# Mutational analysis of an antibody Fv designed against HPr

The chosen site on the phosphocarrier protein HPr posed a mixed chemical problem: a binder had to cover exposed hydrophobic side chains on a helix while accommodating a nearby histidine and arginine, polar groups that are costly to bury without partners. All structures and changes in binding described here came from computation, not experiment.

Target sequence: MATRNLVINDPVGIHARPAAMFAQAVTASGQTVTIAKEGGNAVPAGSILSIMGLGIKQGDTVVINVEGDNAEAVADNLANILVNAE

Starting Fv: VH: EVQLVESGGVVVQPGGSLRLSCAASGFTLINTLVSWVRQAPGKGLEWVSLIVVEAGTTYYADSVKGRFTISRDNSKNSLYLQMSSLRAEDTALYYCASTTDDEEYLAVGAMDVWGKGTTVTVSS VL: DIQMTQSPSSLSASVGDRVTITCQASQVIHSYLNWYQQKPGKAPKLLIYDASKLQTGVPSRFSGSGSGTDFTFTISSLQPEDIATYYCQQGDSEPTTFGPGTKVDIK

Computed backbone of the complex, before any changes:
């Protein structure tokens, strides 16, 4: 299991476009991935609606958890997707 | 047959309040993202707000933030737009529009189901 | 906010003519652009999503192209029932924004 904590700097937070890119990467990884707002409940990260439902805003910290054989590399890629979407 | 039907639009005075309804038939709203979009007389389309229906998470345009609240009643397969502190510039035909739970639509913000609209007039 | 512009603001064409409408975004929106048709007195109807993908049930005379900031919507052979206002809408960034519309009439 790999965990990444990430502060979201995008002024809009995590909107439909970044959510879609993130969800697609989760599905492509074949790994079990969840995402949560820090201190909140985790949701399945392969669902655009679930990610958007978190209501992540600028300055929020998100927690990405990846389970599977390549968890560290997948977690790095997923974190980079959110950083680069800013 | 999928349908969205808005209701509740009336003439109201500036500073007044009003609740619009959006009812779905032929599909369940809980699995969708729904927007309110308005069109002032003779003008183009303006996005007002959206809700991720299952989670209850809402977003608002700056022009309405603090004055409008979107809510849901899953037992009635319905959404509401509570409007307060109404201004003349809020006069418009108000549509509800859903984005089906389809990756291709969600990724691009496409609104594939629209209601007929309900008219709000803010006039002294 | 991403500002969307459309050209022309209105046009008049004959049945059978090729009609081209352009839409420009104030910043790169990749392919995340949709096109809607609004006939007089009716709700908007989704025609094209993701710049070029045709919505189910939409006639093949409608098409879209472009990416980045510049997008084109085309009616290959204008029909009387195509009298409407056409709107582009970007879905890349919140808030989602619409172009000002292009009114298409038959002359």
């Amino acid at each position: 299991m790999a965990t990444r904590n990430l502060v979201i700097n995008d002024p809009v937070g995590i909107h439909a476009r970044p959510a879609a890119m993130f969800a697609q990467a989760v599905t492509a990884s074949g790994q079990t991935v969840t995402i949560a707002k820090e201190g909140g409940n985790a949701v399945p990260a392969g669902s655009i609606l679930s990610i958007m439902g978190l209501g992540i805003k600028q300055g929020d910290t998100v927690v990405i958890n990846v389970e599977g054989d390549n968890a560290e590399a997948v977690a790095d890629n997923l974190a980079n997707i959110l950083v680069n979407a800013e | 047959e999928v349908q969205l039907v808005e209701s509740g639009g009336v003439v109201v005075q500036p500073g007044g309040s009003l609740r619009l309804s959006c009812a779905a038939s032929g599909f369940t709203l809980i699995n969708t993202l729904v927007s309110w979009v308005r069109q002032a007389p003779g003008k183009g389309l303006e996005w007002v707000s959206l809700i991720v229906v299952e989670a209850g998470t809402t977003y608002y345009a700056d022009s309405v933030k603090g004055r409008f609240t979107i809510s849901r009643d899953n037992s009635k397969n319905s959404l509401y737009l509570q409007m307060s502190s109404l201004r003349a510039e809020d006069t418009a035909l108000y549509y509800c529009a859903s984005t089906t739970d389809d990756e291709e639509y969600l990724a691009v913000g496409a609104m594939d189901v629209w209601g007929k609209g309900t008219t709000v007039t803010v006039s002294s | 906010d991403i500002q969307m512009t459309q050209s022309p603001s209105s046009l008049s064409a004959s049945v059978g003519d090729r009609v081209t409408i352009t839409c420009q975004a104030s910043q790169v929106i990749h392919s995340y652009l949709n096109w809607y048709q609004q006939k007089p007195g009716k709700a908007p109807k989704l025609l094209i999503y993701d710049a070029s993908k045709l919505q189910t049930g939409v006639p093949s005379r409608f098409s879209g192209s472009g990416s980045g900031t510049d997008f084109t919507f085309t009616i290959s052979s204008l029909q009387p029932e195509d009298i409407a206002t056409y709107y582009c809408q970007q879905g890349d960034s919140e808030p989602t924004t619409f172009g000002p519309g292009t009114k298409v009439d038959i002359k």

Numbering is sequential along each chain and follows no antibody scheme. Binder residues are labelled heavy or light; all others belong to HPr.

Initially, the heavy-chain loops covered the helical patch of I48, L49, M52 and G53 and reached Q24. The light chain met the loop residues V12 and H15 and the helical R17. Each variant was built on, and compared with, the current lead, beginning with this Fv.

## Light D92E

Light D92, in CDR-L3, formed a salt bridge with R17 and a backbone hydrogen bond to H15. Lengthening it to glutamate left predicted affinity about the same, and the mutation was not kept. The glutamate lay against R17 without either polar bond, suggesting that their exact geometry was dispensable.

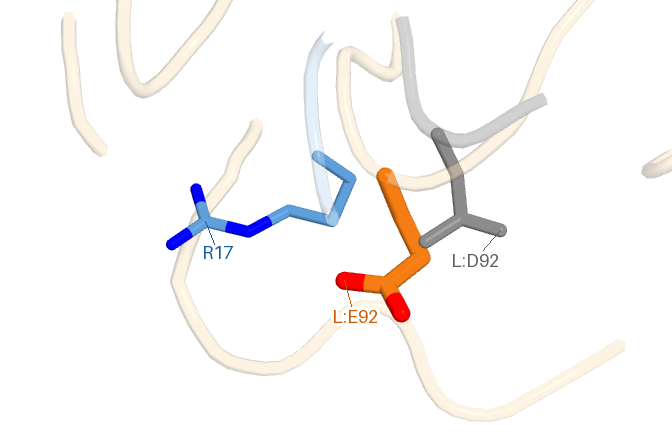
Light D92E beside R17, with the old side chain in gray, the new one in orange and the target in blue. Here and below, any dashes link polar atoms that lie close in one sampled model; the description keeps to bonds found in a majority of the models.

## Light S93L

Leucine replaced light S93, a CDR-L3 residue with no persistent target contact. The calculation disfavored this variant. It could not be placed reliably on HPr, so the contacts offered no explanation.

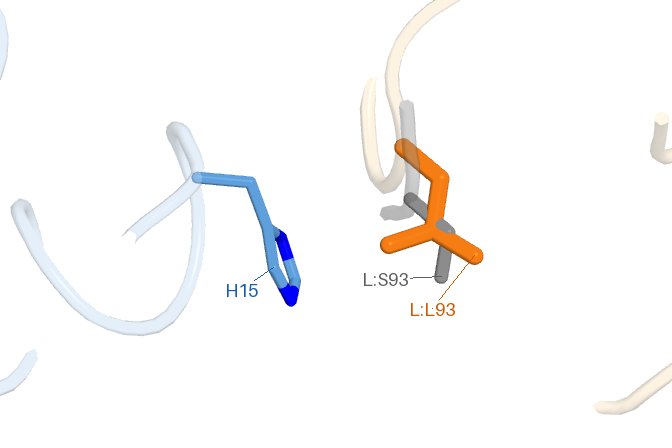
Light S93L near target H15.

## Heavy T57N + heavy E103L

Heavy T57, in CDR-H2, rested on G53 and hydrogen-bonded to its backbone, while heavy E103, in CDR-H3, hydrogen-bonded to Q24. With asparagine and leucine in their places, the modelled interface deteriorated, and the binding mode became uncertain. Leucine cannot form a side-chain hydrogen bond and asparagine lacks threonine's shape, so either could have been responsible.

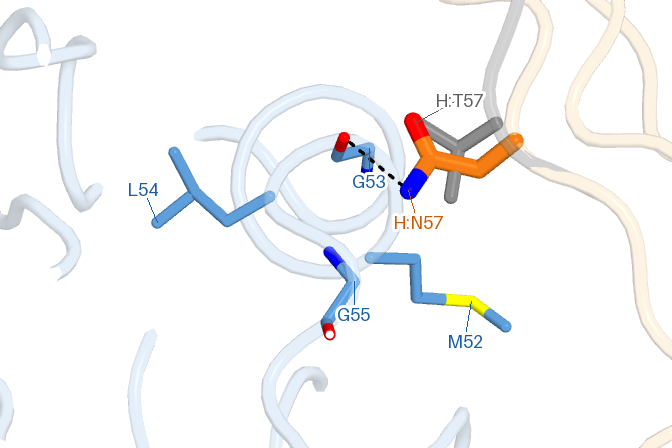
Heavy T57N with target M52, G53, L54 and G55.

## Heavy L33V + heavy T57G + light Y32L

This variant trimmed heavy L33 (CDR-H1), which touched L49 and M52; heavy T57, the partner of G53; and light Y32 (CDR-L1), which lay against R17 and hydrogen-bonded to it. Predicted affinity decreased. No dependable arrangement emerged, perhaps because both halves of the interface lost contact at once.

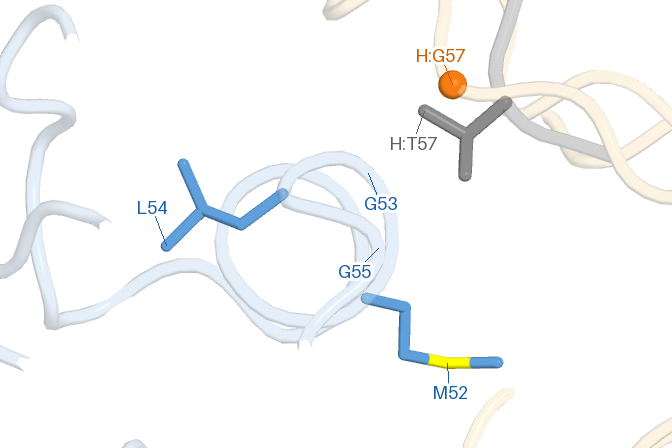
Heavy T57G alongside target M52 through G55.

## Heavy L33F + heavy T57A + light D92G

Here heavy L33, over L49 and M52, was enlarged, while heavy T57 and light D92 lost the groups that bonded to G53 and R17. The modelled interface deteriorated sharply, leaving no well-defined complex. Crowding by the ring, missing polar bonds and a more flexible loop were all plausible, inseparable causes.

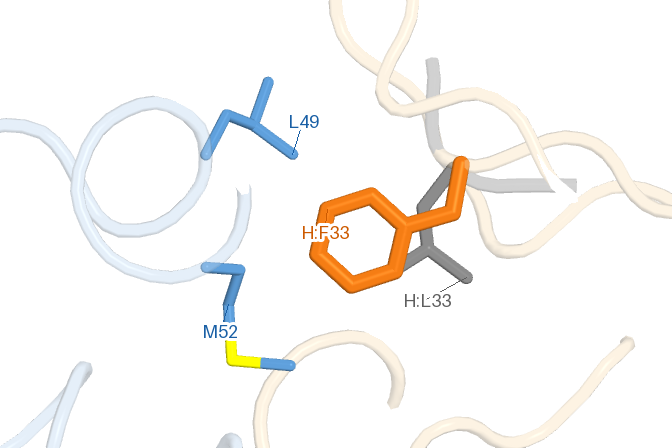
Heavy L33F with target L49 and M52.

## Heavy G109L

Heavy G109, in CDR-H3, had no stable contact with HPr. Leucine at this position increased predicted affinity, and the variant replaced the starting Fv as the current lead. The new side chain reached A16, and light D92 gained packing against R17. The leucine probably filled vacant space over the small alanine, burying additional nonpolar surface.

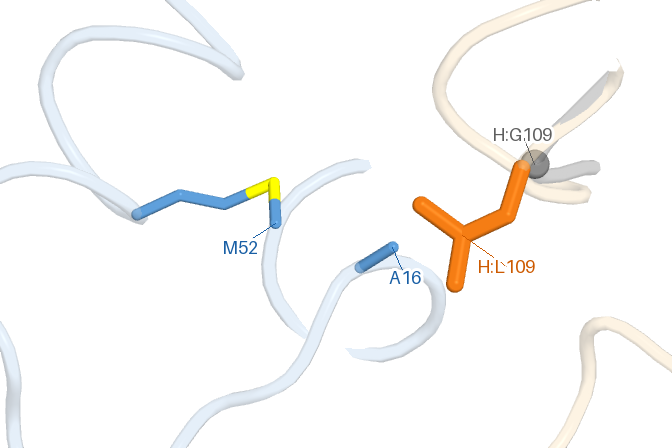
Heavy G109L near target A16 and M52.

## Heavy L106F

Heavy L106, which sat against I48 and L49 from CDR-H3, was changed to phenylalanine. The variant was strongly disfavored by the calculation and had no reliable docking geometry. Because both side chains are hydrophobic, the likely problem was shape: a broad, rigid ring may not have fitted where branched leucine did.

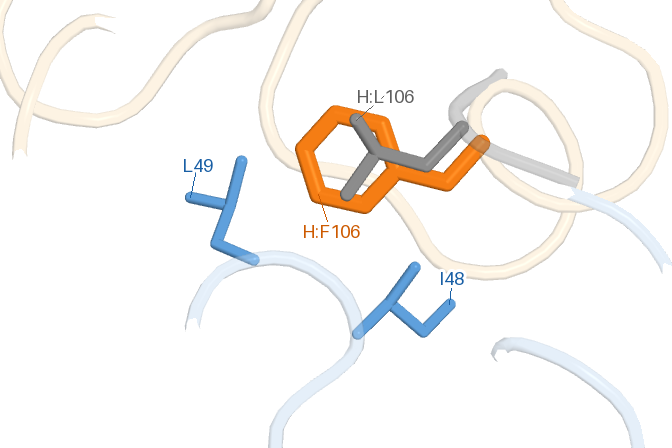
Heavy L106F with target I48 and L49.

## Light E94R

This mutation reversed the charge of light E94, a CDR-L3 residue touching V12 and H15. The calculation showed no clear preference, and the current lead stood. Arginine retained only V12; elsewhere, heavy E103 regained a Q24 hydrogen bond absent from the current lead, and light D92 lost its packing on R17. A negative charge thus seemed unnecessary here.

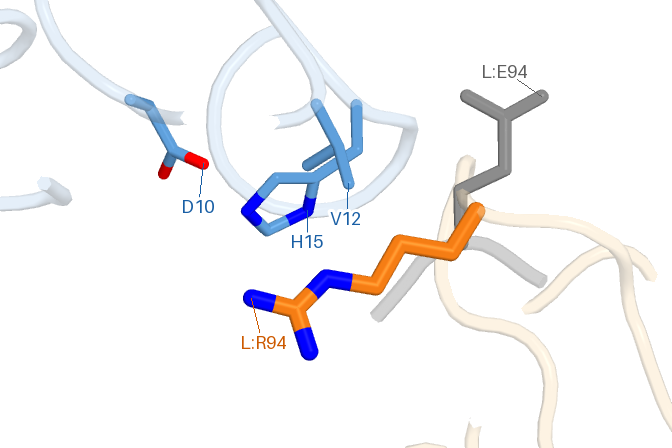
Light E94R near target D10, V12 and H15.

## Heavy Y59N

Heavy Y59, in CDR-H2, hydrogen-bonded to the backbone of M52. Predicted affinity was essentially unchanged with asparagine, which was not adopted. The shorter residue made no lasting target contact, implying that the tyrosine's bond contributed little.

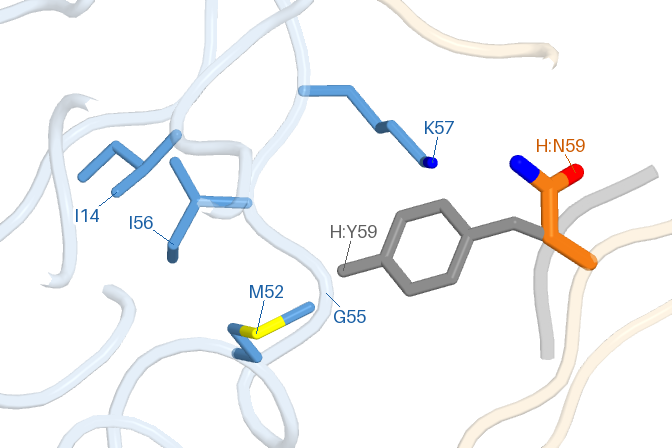
Heavy Y59N with target I14, M52, G55, I56 and K57.

## Heavy V52I + light S93L

Heavy V52, in CDR-H2, contacted L49, M52 and G53, and light S93 now grazed H15. Enlarging both left the modelled interface about as favorable as before, and neither mutation was retained. Isoleucine kept the valine's partners, leucine reached V12 and H15, and heavy E103 bonded to Q24. These gains may have been offset by lost contacts between heavy L33 and L49, heavy Y59 and M52, and light E94 and V12.

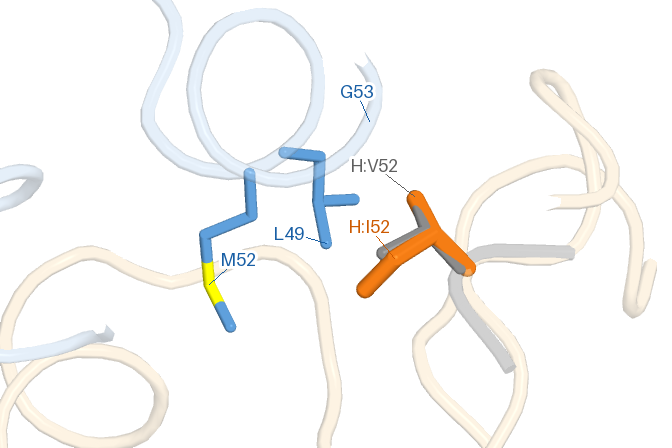
Heavy V52I with target L49, M52 and G53.

## Heavy Y59L + heavy D101G

Leucine replaced heavy Y59, the partner of the M52 backbone, and glycine replaced heavy D101, which leaned on L49 from CDR-H3. Predicted affinity decreased. The new residues only brushed K57 and L49, respectively; heavy L33 also lost L49, and heavy V52 lost L49 and G53. Since heavy Y59N had been tolerated, uncovering L49 was a plausible cause, although neither mutation was tested alone.

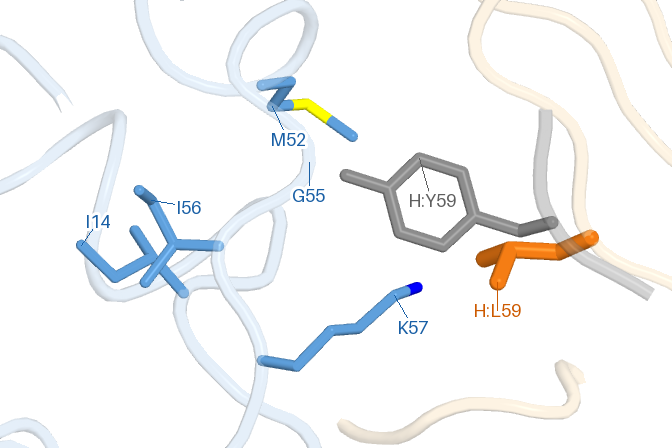
Heavy Y59L near target I14, M52, G55, I56 and K57.

## Light S93M + light E94Y

Light S93 skimmed H15, and light E94 touched V12 and H15. With methionine and tyrosine, the modelled interface improved, and both were carried forward. Methionine settled on V12 and tyrosine on H15, while heavy E103 recovered its Q24 bond and heavy Y59 lost its M52 bond. A nonpolar chain beside valine and an aromatic ring beside histidine probably suited this loop, though their separate contributions were unresolved.

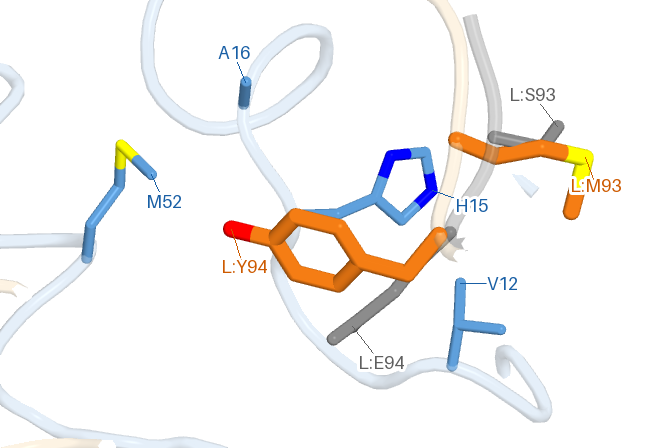
Light S93M + light E94Y with target V12, H15, A16 and M52.

## Heavy V52I

In the current lead, heavy V52 touched M52 and G53. Isoleucine, now introduced alone, made no appreciable difference to predicted affinity, so valine stayed. The larger side chain also reached L49, apparently with little net benefit.

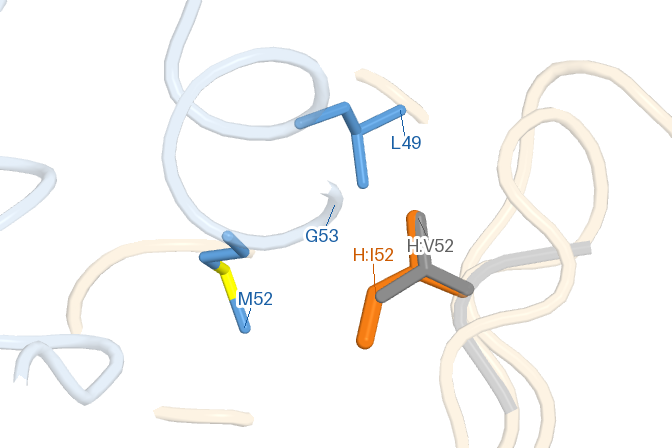
Heavy V52I beside target L49, M52 and G53.

## Heavy V52L

The same valine, against M52 and G53, was next changed to leucine. The calculation disfavored the mutation. Leucine touched only M52, and heavy L33 lost its own M52 contact. Branching near the backbone, shared by valine and isoleucine, seemed to fit better against the helix at G53.

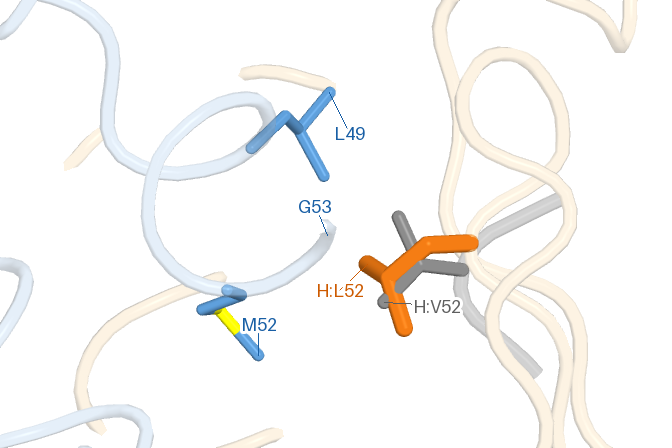
Heavy V52L beside target L49, M52 and G53.

## Light Y32S

Light Y32, whose ring by now simply lay against R17, was reduced to serine. Predicted affinity increased, and this variant became the current lead. R17 formed hydrogen bonds with light S32 and light S31, a salt bridge with light D50 (CDR-L2) instead of light D92, and a backbone-to-backbone hydrogen bond with heavy A107. Removing the ring probably admitted the arginine to a more complete polar pocket.

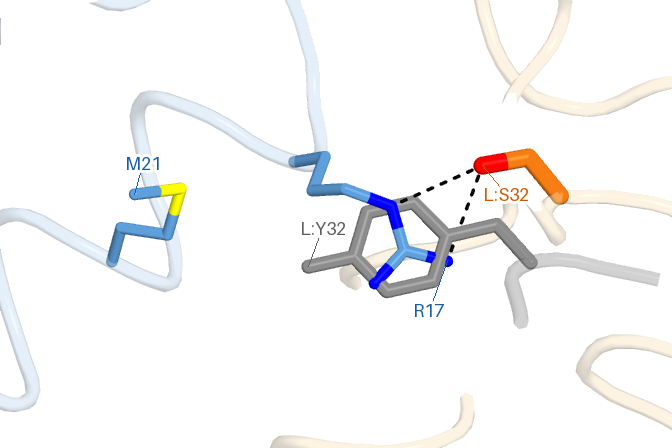
Light Y32S with target R17 and M21.

## Light D92E + light M93L + light P95R

Within CDR-L3, light D92 bonded to H15 through its backbone, light M93 touched V12, and light P95 had no consistent partner. Their joint replacement was favored by the calculation and retained. Glutamate and leucine preserved the existing contacts, and arginine found no steady one. Light Y94 additionally reached A16 and M52, while heavy E103 lost a contact with I48. The gain may have been indirect, through repositioning of the tyrosine, and could not be assigned to one mutation.

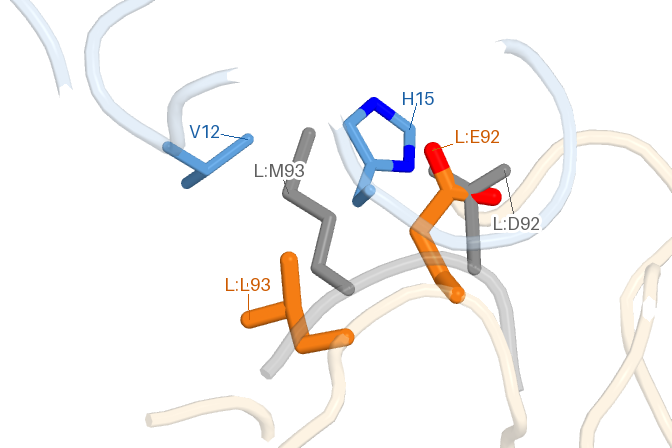
Light D92E + light M93L near target V12 and H15.

## The resulting Fv and the preferences of the site

The last variant was the best overall, carrying heavy G109L and light Y32S + D92E + S93L + E94Y + P95R. The calculation strongly favored it over the starting Fv and modelled its interface with confidence.

Final Fv: VH: EVQLVESGGVVVQPGGSLRLSCAASGFTLINTLVSWVRQAPGKGLEWVSLIVVEAGTTYYADSVKGRFTISRDNSKNSLYLQMSSLRAEDTALYYCASTTDDEEYLAVLAMDVWGKGTTVTVSS VL: DIQMTQSPSSLSASVGDRVTITCQASQVIHSSLNWYQQKPGKAPKLLIYDASKLQTGVPSRFSGSGSGTDFTFTISSLQPEDIATYYCQQGELYRTTFGPGTKVDIK

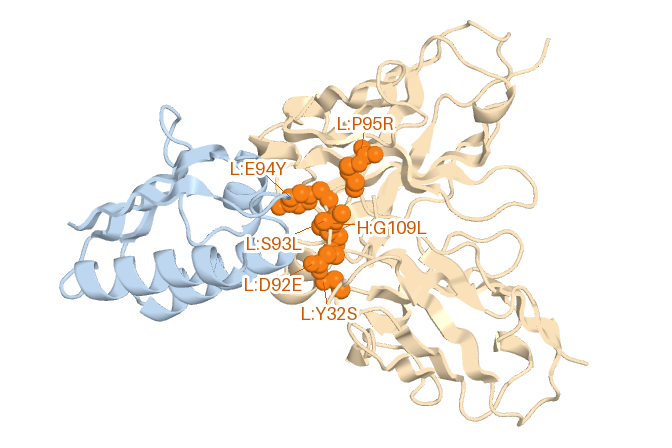
The final complex, with HPr in pale blue, the Fv in pale orange and side chains that differ from the start as orange spheres.

On the hydrophobic helix, the predictions favored well-fitted aliphatic side chains: heavy L106 over I48, L49 and M52, and valine or isoleucine at heavy position 52. Heavy L109 extended this cover to A16. Heavy T57 at G53 and heavy D101 at L49 appeared worth preserving, although they were changed only alongside other residues.

Around R17, the predictions favored small hydrogen-bonding residues and a carboxylate, supplied by light S31, S32 and D50. At V12 and H15, they favored methionine or leucine at light position 93 combined with light Y94.

The clearest mutations to avoid were phenylalanine at heavy position 106 and leucine at heavy position 52. Context also mattered: leucine at light position 93 was disfavored alone in the starting Fv, yet belonged to the best predicted design.